The target is a thioredoxin family protein from Mycoplasmatota. The site bound here is mostly helical, with a short stretch of strand and loop, and the binder is an antibody Fv with heavy and light chains.

Target sequence: MSTKIKETTKSGIFPAITNDKQALVVFHQKNCGACIMLEPVLEKLVEKKDVVVYKVDIHNDMEYTREVGIQGTPTILVYEFGKLVNTLVGYRSLDQLLKAL

Starting binder: VH: EVQLVQSGAEVKKPGSSVKVSCKASGGTFRLDLISWVRQAPGQGLEWMGVILPIGGIKNYAQKFQGRVTITADESTSTAYMELSSLRSEDTAVYYCARMDVVDTSRPYWGQGTLVTVSS VL: NFMLTQPHSVSESPGKTVTISCTRSSGSIINYDLQWYQQRPGSAPTTVIYEYDERPSGVPDRFSGSIDSSSNSASLTISGLKTEDEADYYCQSFDDPNLSLVFGGGTKLTVL

Co-folded model of the target and the binder:
């Protein structure tokens, strides 16, 4: 796993995310096929772009998951300097993800 | 430059098993979502199951659960589909299709493998 | 689980335009990936549209894909029909949570 991809909870994301030009907050869970498909996409993304990825296991931070209103996994929140600018639900290929940034 | 080459046609007796191979070249095999799809004569496309080598993830269509086994060998970049307890209704062309989960979701299809089940 | 419904057959003259529909029975069609395949007799399927409206290299721009959310359907449009376009066409969607593929029943295109 790249040092640009961090498994964490809400407290590990804020306020640090305000220093990131671009960041993703990815809500995931174990036994999620689409989440597993997304993992190599995230690894390639951080190689190609200056982006930080914060991964949140929904069972490890249920309060944050509920606060955001996560309806399914994976859910990808796109941030720019700590401000939410896009929400993507489900798996995305690298090309699809790059278009959404 | 992504290619899929499948093993040759087979003639099988009812009650036996068949194992079809699908060798991938180009791309990164462990990042391939590989599906098996069959087509009986004059019929449409029927999904059988899927494997993603990087995660060891497999899923099978309910119709084939218990009869199908899908495997992958990363060292040879080859996926396999084995169907057991063959019946005449299993006569079909068996296709593998691959999608690189990183770069594009565009599926690439193998050439197909005709399996004939007859007594 | 869901179904993808296609017309059984369509026909049109060379040079004209045909549209093949693919209607999803449940769940919004915009939330899941959708592909279109062409299959000529005796041949393996080939991808003509992926990710709803993207063309692989080598596929002519007279092939296009679109979505209509109000009817929960996707469409494959082929303009400037050629006799070589005569084939079976399948739509396919992905059931993301189960990693399973769902195919439409297929549409036979006849170019008269």
């Amino acid at each position: 796993m790249s040092t640009k991809i961090k498994e964490t909870t809400k407290s590990g994301i804020f306020p640090a995310i305000t220093n990131d030009k671009q960041a993703l907050v990815v809500f995931h869970q174990k036994n999620c096929g689409a989440c597993i498909m997304l993992e190599p996409v995230l690894e390639k993304l951080v190689e190609k772009k200056d982006v930080v990825v914060y991964k949140v296991d929904i069972h490890n931070d249920m309060e944050y998951t509920r606060e955001v209103g996560i309806q399914g996994t994976p859910t990808i929140l796109v941030y720019e300097f700590g401000k939410l600018v896009n929400t993507l639900v489900g798996y995305r290929s690298l090309d699809q993800l790059l278009k959404a940034l | 430059e992504v290619q899929l080459v499948q093993s040759g046609a087979e003639v099988k007796k009812p009650g036996s098993s068949v194992k079809v191979s699908c060798k991938a070249s180009g791309g990164t095999f462990r990042l391939d979502l590989i599906s098996w799809v069959r087509q009986a004569p004059g019929q449409g496309l029927e999904w059988m199951g899927v494997i993603l080598p990087i995660g060891g993830i497999k899923n099978y269509a309910q119709k084939f659960q218990g009869r199908v086994t899908i495997t992958a060998d990363e060292s040879t970049s080859t996926a396999y589909m084995e169907l057991s307890s063959l019946r005449s209704e299993d006569t079909a062309v068996y296709y593998c299709a691959r999608m690189d989960v990183v770069d594009t979701s565009r599926p690439y299809w193998g050439q197909g493998t005709l399996v004939t089940v007859s007594s | 689980n869901f179904m993808l419904t296609q017309p059984h057959s369509v026909s049109e003259s060379p040079g004209k335009t045909v549209t093949i529909s693919c209607t999803r029975s449940s769940g919004s069609i915009i939330n899941y990936d959708l592909q279109w395949y062409q299959q000529r007799p005796g041949s393996a399927p080939t991808t003509v549209i992926y990710e709803y409206d993207e063309r692989p290299s080598g596929v002519p721009d007279r092939f296009s894909g679109s979505i209509d959310s109000s009817s929960n359907s996707a469409s494959l449009t082929i303009s400037g029909l050629k006799t070589e376009d005569e084939a079976d066409y399948y739509c396919q969607s992905f059931d993301d949570p189960n990693l399973s593929l769902v195919f439409g029943g297929g549409t036979k295109l006849t170019v008269l």

All structures here are computer models of the complex, and all binding outcomes are predicted from them rather than measured. Numbering runs sequentially along each chain, not by an antibody scheme. Binder residues are marked heavy or light.

One side of the target's site runs from Gly33 to Lys44 and offers nonpolar Ala34, Ile36, Met37, Pro40 and Val41. The other runs from Val89 through the loop bearing Tyr91, Arg92 and Ser93 into a helix with Leu94, Asp95, Gln96 and Lys99. Each candidate is made from, and compared with, the best design so far, called the parent.

The first candidate carries heavy V101I, and predicted binding is improved. In CDR-H3, heavy Val101 rests against target Met37 and Tyr91, with a backbone hydrogen bond to the latter. Isoleucine keeps that bond and now packs against target Met37 and Pro40. Its extra carbon probably fills the nonpolar surface better while preserving valine's branching near the backbone. This candidate becomes the parent.

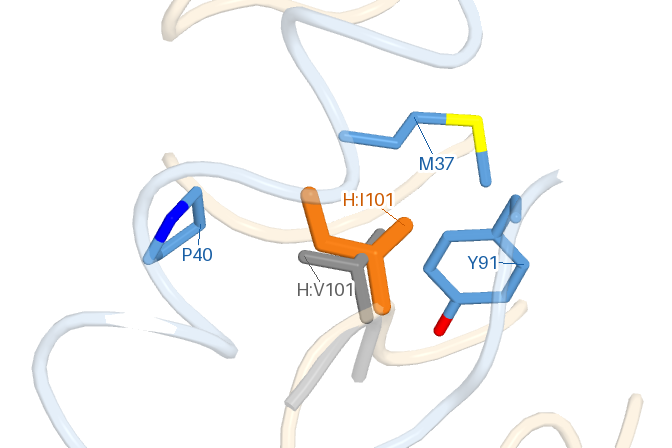
Heavy V101I is shown with the old side chain in gray, the new one in orange, and target Met37, Pro40 and Tyr91 in blue. Dashes in these pictures mark polar contacts in a single prediction; the text goes by what most predictions agree on, which may be fewer bonds.

With heavy D32S + I101V + P107A and light L99K, predicted affinity falls. Returning to valine gives up target Pro40, and lysine in CDR-L3 loses the contacts light Leu99 makes with target Gly33 and Met37. Heavy positions 32 and 107 have no stable contact before or after. Thinner nonpolar packing is a likely cause.

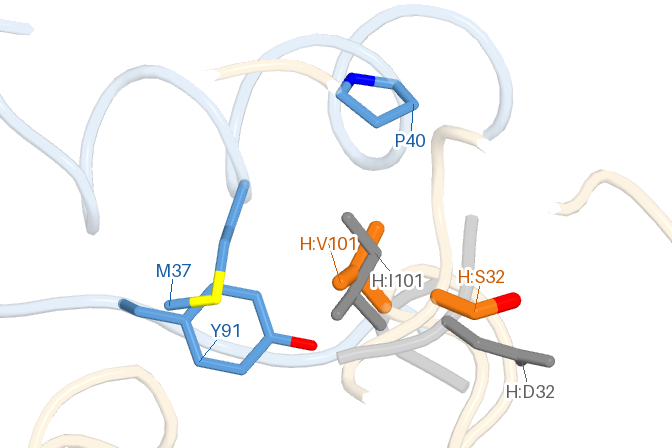
Heavy I101V + D32S appears with target Met37, Pro40 and Tyr91.

Heavy G55W + I57L + D103Y with light E54F reduces predicted binding sharply. In CDR-H2, the tryptophan covers target Ile36 and Pro40, and the leucine stays on Ile36. However, heavy Asp103 and light Glu54 give up their salt bridges to target Lys44 and Lys99, respectively, in exchange for aromatic packing. Heavy Leu31 also leaves target Pro40. The added bulk apparently does not repay these losses.

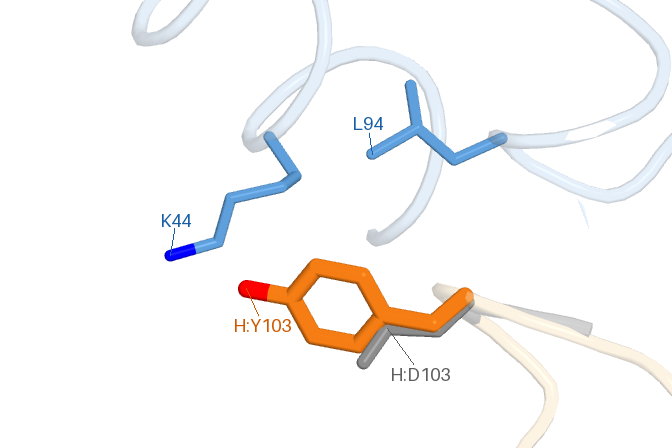
Heavy D103Y is drawn beside target Lys44 and Leu94.

Light I30Y + N31M + Y52H + E54W lowers predicted affinity. In CDR-L1, the tyrosine meets target Val89 but loses a backbone hydrogen bond to Arg92, while the methionine adds target Gly72, Thr73 and a backbone bond with Tyr91. The histidine makes no lasting contact. The tryptophan lies across target Asp95, Gln96 and Lys99 but cannot pair charges with the lysine, which may matter more than covering it.

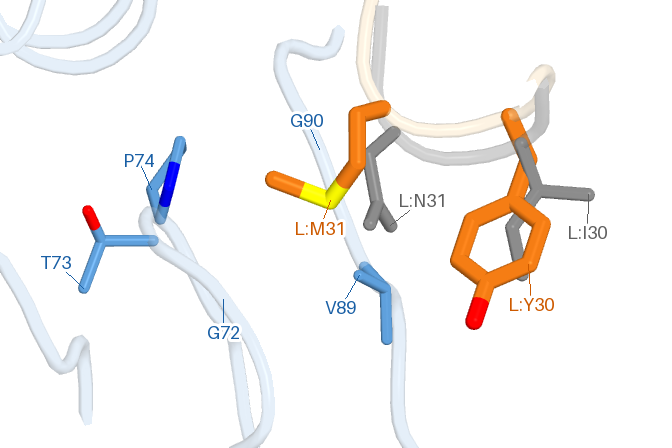
Light N31M + I30Y is shown near target Gly72, Thr73 and Val89, with the old binder laid onto the new pose.

For heavy L52V + I101T + V102I with light E54Q, predicted binding is greatly reduced. The complex has no reliable arrangement, so only the old contacts can guide us. Heavy Ile101 and Val102 together cover target Met37, Pro40 and Lys44, and heavy Leu52 grazes Ile36 and Met37. Threonine brings polarity to this largely oily patch, and glutamine removes the charge facing target Lys99. Either could contribute.

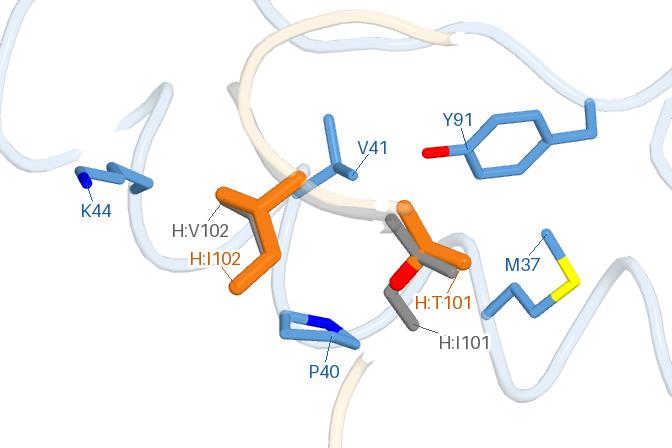
Heavy V102I + I101T appears with target Met37, Pro40, Val41, Lys44 and Tyr91.

The single edit light S100I reduces predicted binding. Neither side chain at this CDR-L3 position holds a contact with the target. Elsewhere, heavy Asp103 loses its bonds to target Lys44 and Asp95, and light Asn31 leaves target Val89, although heavy Val102 gains packing. The effect seems indirect, and local contacts do not explain it.

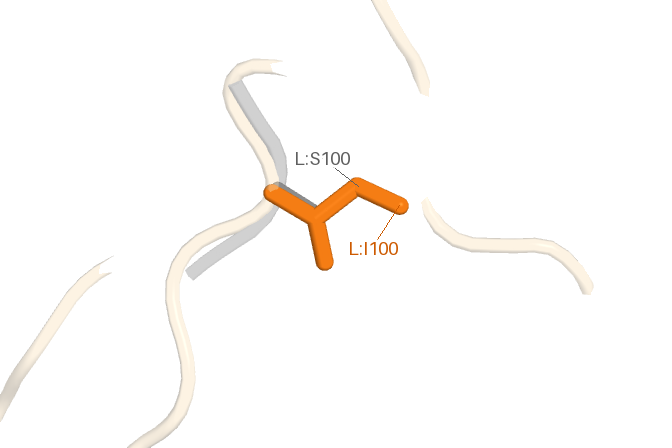
Light S100I is shown with no target residue close enough to draw.

Combining heavy I101V with light N31S + D96Y + N98R makes predicted affinity fall steeply. Valine again loses target Pro40, and the short serine loses target Val89. Where light Asp96 only brushes the target, tyrosine presses against its Met37 and Tyr91. Light Leu99 meanwhile loses that methionine, suggesting competition for space. The arginine finds no steady partner.

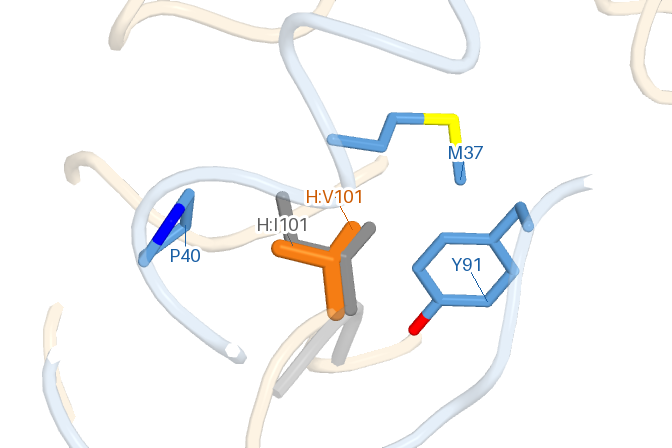
Heavy I101V is drawn with target Met37, Pro40 and Tyr91.

The candidate with heavy I101L + D103S and light E51R + D96E has much weaker predicted binding, and no trustworthy pose emerges. In the parent, light Glu51 in CDR-L2 hydrogen-bonds to target Ser93 but sits near the like-charged Asp95. Arginine might relieve that repulsion, yet its side chain cannot accept a hydrogen bond. Serine also removes the charge paired with target Lys44, and leucine changes the shape facing Met37, so blame cannot be assigned.

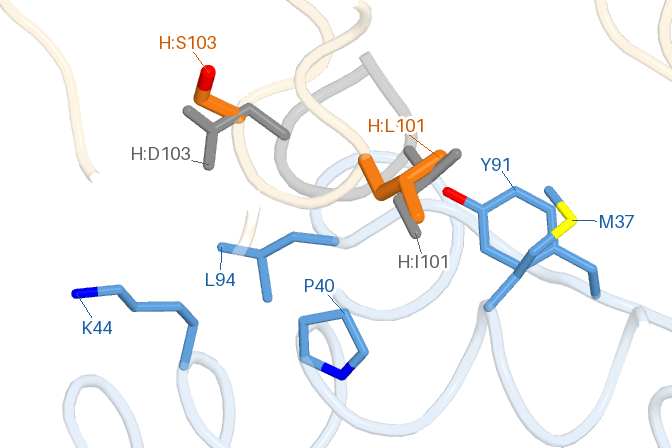
Heavy I101L + D103S appears with target Met37, Pro40, Lys44, Tyr91 and Leu94.

With light N31F alone, predicted affinity falls. Light Asn31 lies against target Val89, and phenylalanine keeps that contact while adding target Gly72. The contacts do not account for the decline, though a large nonpolar ring may be awkward beside the target's polar backbone.

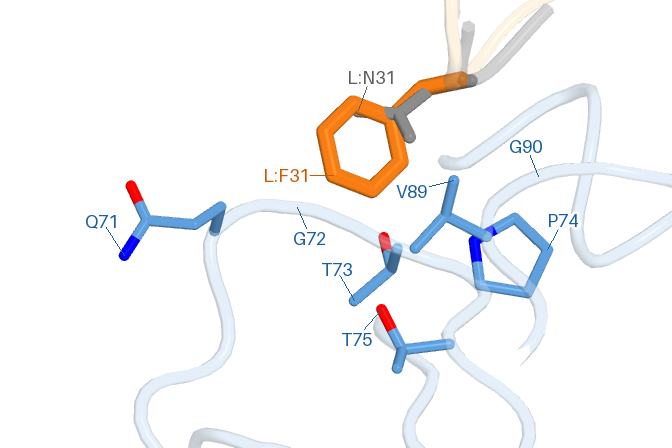
Light N31F is shown near target Gly72, Thr73 and Val89, with the old binder superimposed on the new pose.

Heavy M99D with light N31S + E54K + P97A strongly reduces predicted binding and leaves the pose uncertain. In the parent, heavy Met99 skims target Met37, light Pro97 skims target Gly33 and Ala34, and light Asn31 meets target Val89. The clearest suspect is light Lys54, which would turn attraction to target Lys99 into repulsion, but its effect is not isolated.

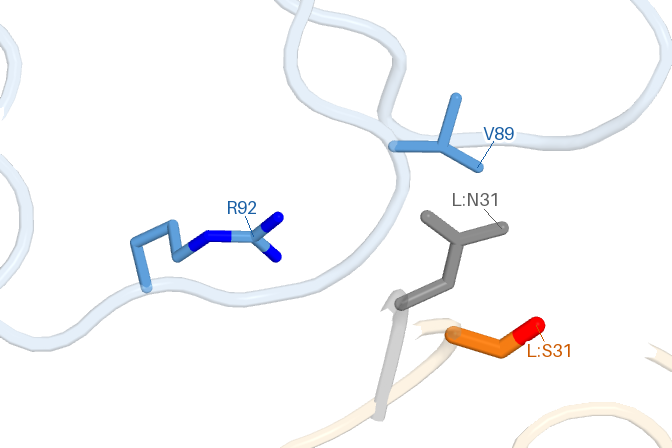
Light N31S is drawn with target Val89 and Arg92, with the candidate laid onto the parent's pose.

Predicted binding is reduced by light E51L. Leucine still touches target Gln96 and removes a negative charge near Asp95, but it cannot hydrogen-bond to Ser93. Heavy Asp103 also loses its bonds, and light Asn31 its packing. The glutamate's hydrogen bond seems worth the nearby repulsion.

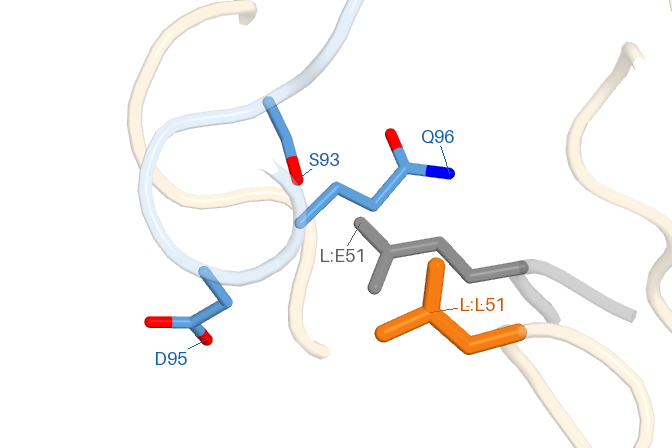
Light E51L appears beside target Ser93, Asp95 and Gln96.

With heavy D103L and light I30P + Y52W + L99F, predicted affinity rises. Light Tyr52 only grazes target Gln96, whereas tryptophan lies against target Arg92, a favorable kind of neighbor for an aromatic ring. Phenylalanine keeps the contacts with target Gly33 and Met37, and proline preserves the backbone bond to Arg92. Heavy Leu52, Ile54 and Ile101 gain packing on target Met37, Pro40 and Tyr91, respectively.

Heavy Leu103 surrenders the bonds to target Lys44 and Asp95, so these are dispensable here, although several weaker candidates also lose them. Better packing overall may explain the gain, but no single edit can claim it. All four edits pass into the new parent.

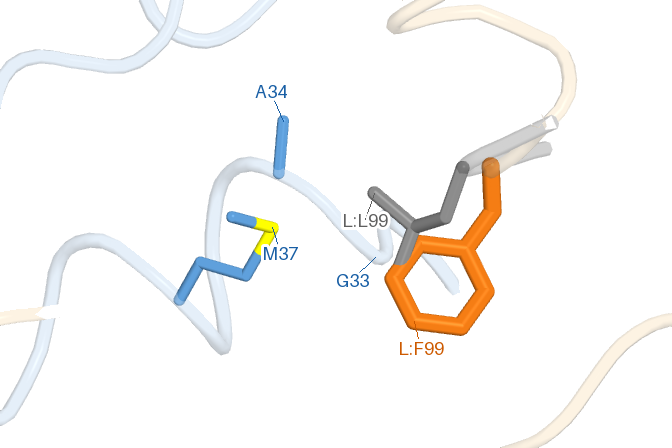
Light L99F is shown with target Gly33, Ala34 and Met37.

Heavy G55E + I57Y + L103G + S105G brings a large fall in predicted affinity. Glutamate places a charge against nonpolar target Ile36 and Pro40, while tyrosine extends to Met37. New backbone bonds form, but heavy Leu31 and Ile101 both lose target Pro40, and the isoleucine loses its bond to target Tyr91. The glycines may loosen CDR-H3, and the charge may be poorly accommodated.

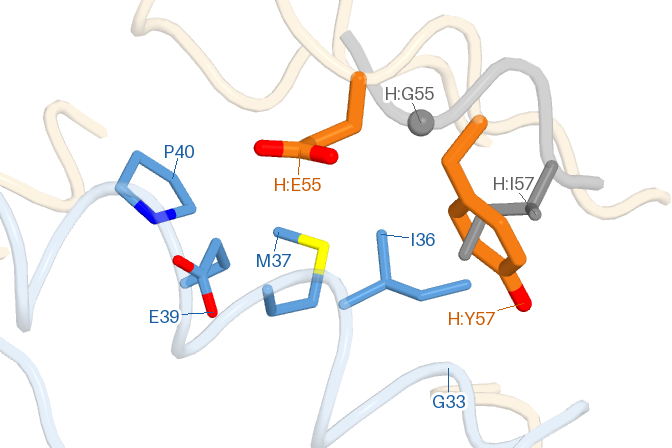
Heavy I57Y + G55E appears with target Gly33, Ile36, Met37, Glu39 and Pro40.

After light D96I alone, predicted binding is greatly reduced. In the current parent, light Asp96 sits against target Ala34 and hydrogen-bonds to the backbone of target Tyr91. With isoleucine, no dependable pose is found. A branched hydrocarbon side chain cannot supply that bond, which suggests that this polar contact helps position the binder.

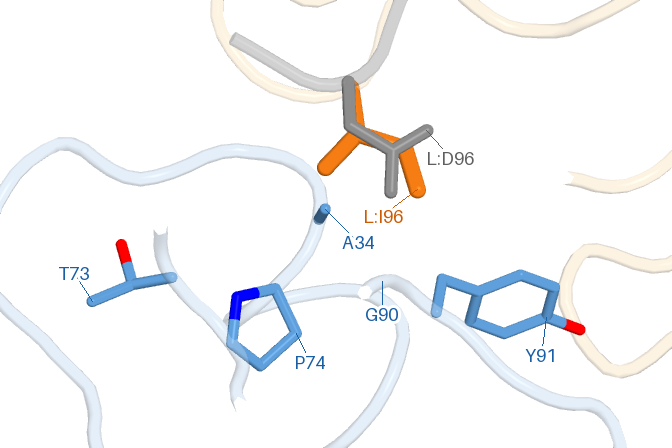
Light D96I is drawn near target Ala34, Thr73, Pro74 and Tyr91, with the candidate laid onto the parent's pose.

Heavy L52I + I101L + S105N with light E51R sharply lowers predicted affinity, again without a reliable pose. In the parent, heavy Leu52 and Ile101 both meet target Met37, heavy Ser105 is marginal, and light Glu51 hydrogen-bonds to target Ser93 and Gln96. Both candidates containing heavy I101L and light E51R fare very poorly, implicating altered branching or charge reversal without separating them.

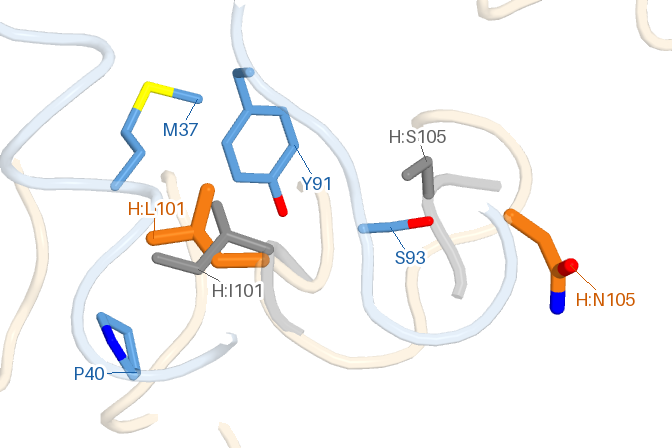
Heavy I101L + S105N appears with target Met37, Pro40, Tyr91 and Ser93.

The best design overall carries heavy V101I + D103L and light I30P + Y52W + L99F. Its predicted binding is greatly improved over the start, and its interface is modelled with confidence.

Final binder: VH: EVQLVQSGAEVKKPGSSVKVSCKASGGTFRLDLISWVRQAPGQGLEWMGVILPIGGIKNYAQKFQGRVTITADESTSTAYMELSSLRSEDTAVYYCARMDIVLTSRPYWGQGTLVTVSS VL: NFMLTQPHSVSESPGKTVTISCTRSSGSIPNYDLQWYQQRPGSAPTTVIYEWDERPSGVPDRFSGSIDSSSNSASLTISGLKTEDEADYYCQSFDDPNFSLVFGGGTKLTVL

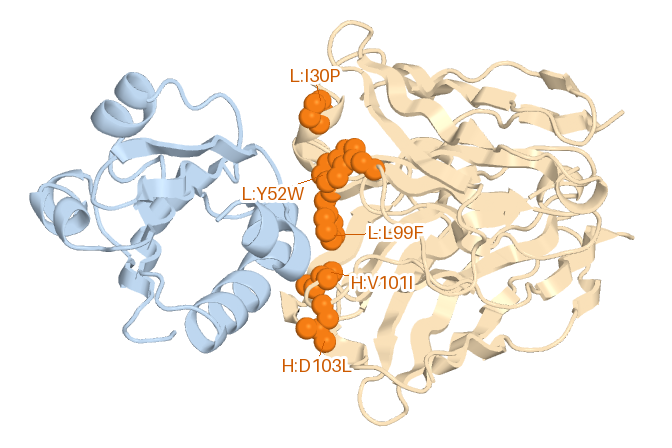
The whole final complex shows the target in pale blue and the binder in pale orange, with side chains that differ from the start as orange spheres.

The predictions favor a closely fitted nonpolar cover over target Ile36, Met37 and Pro40. Heavy Ile101 is the best-supported choice, joined by heavy Leu31, Leu33, Leu52, Ile54, Ile57 and Val102 and light Phe99. Backbone bonds tie heavy Ile101, heavy Val102 and light Pro30 to target Tyr91, Leu94 and Arg92, respectively, and light Trp52 offers that arginine an aromatic surface.

Elsewhere they favor polar side chains: light Asn31 by target Val89, light Glu51 at target Ser93 and Gln96, and light Asp96 at the backbone of target Tyr91. Light Glu54 opposite target Lys99 also looks worth keeping, though its evidence comes only from combined edits. They argue against making these polar positions hydrophobic and, less directly, against reversing their charges, adding charge to the nonpolar patch or putting glycines into CDR-H3. A larger side chain that touches more of the target does not by itself improve predicted binding.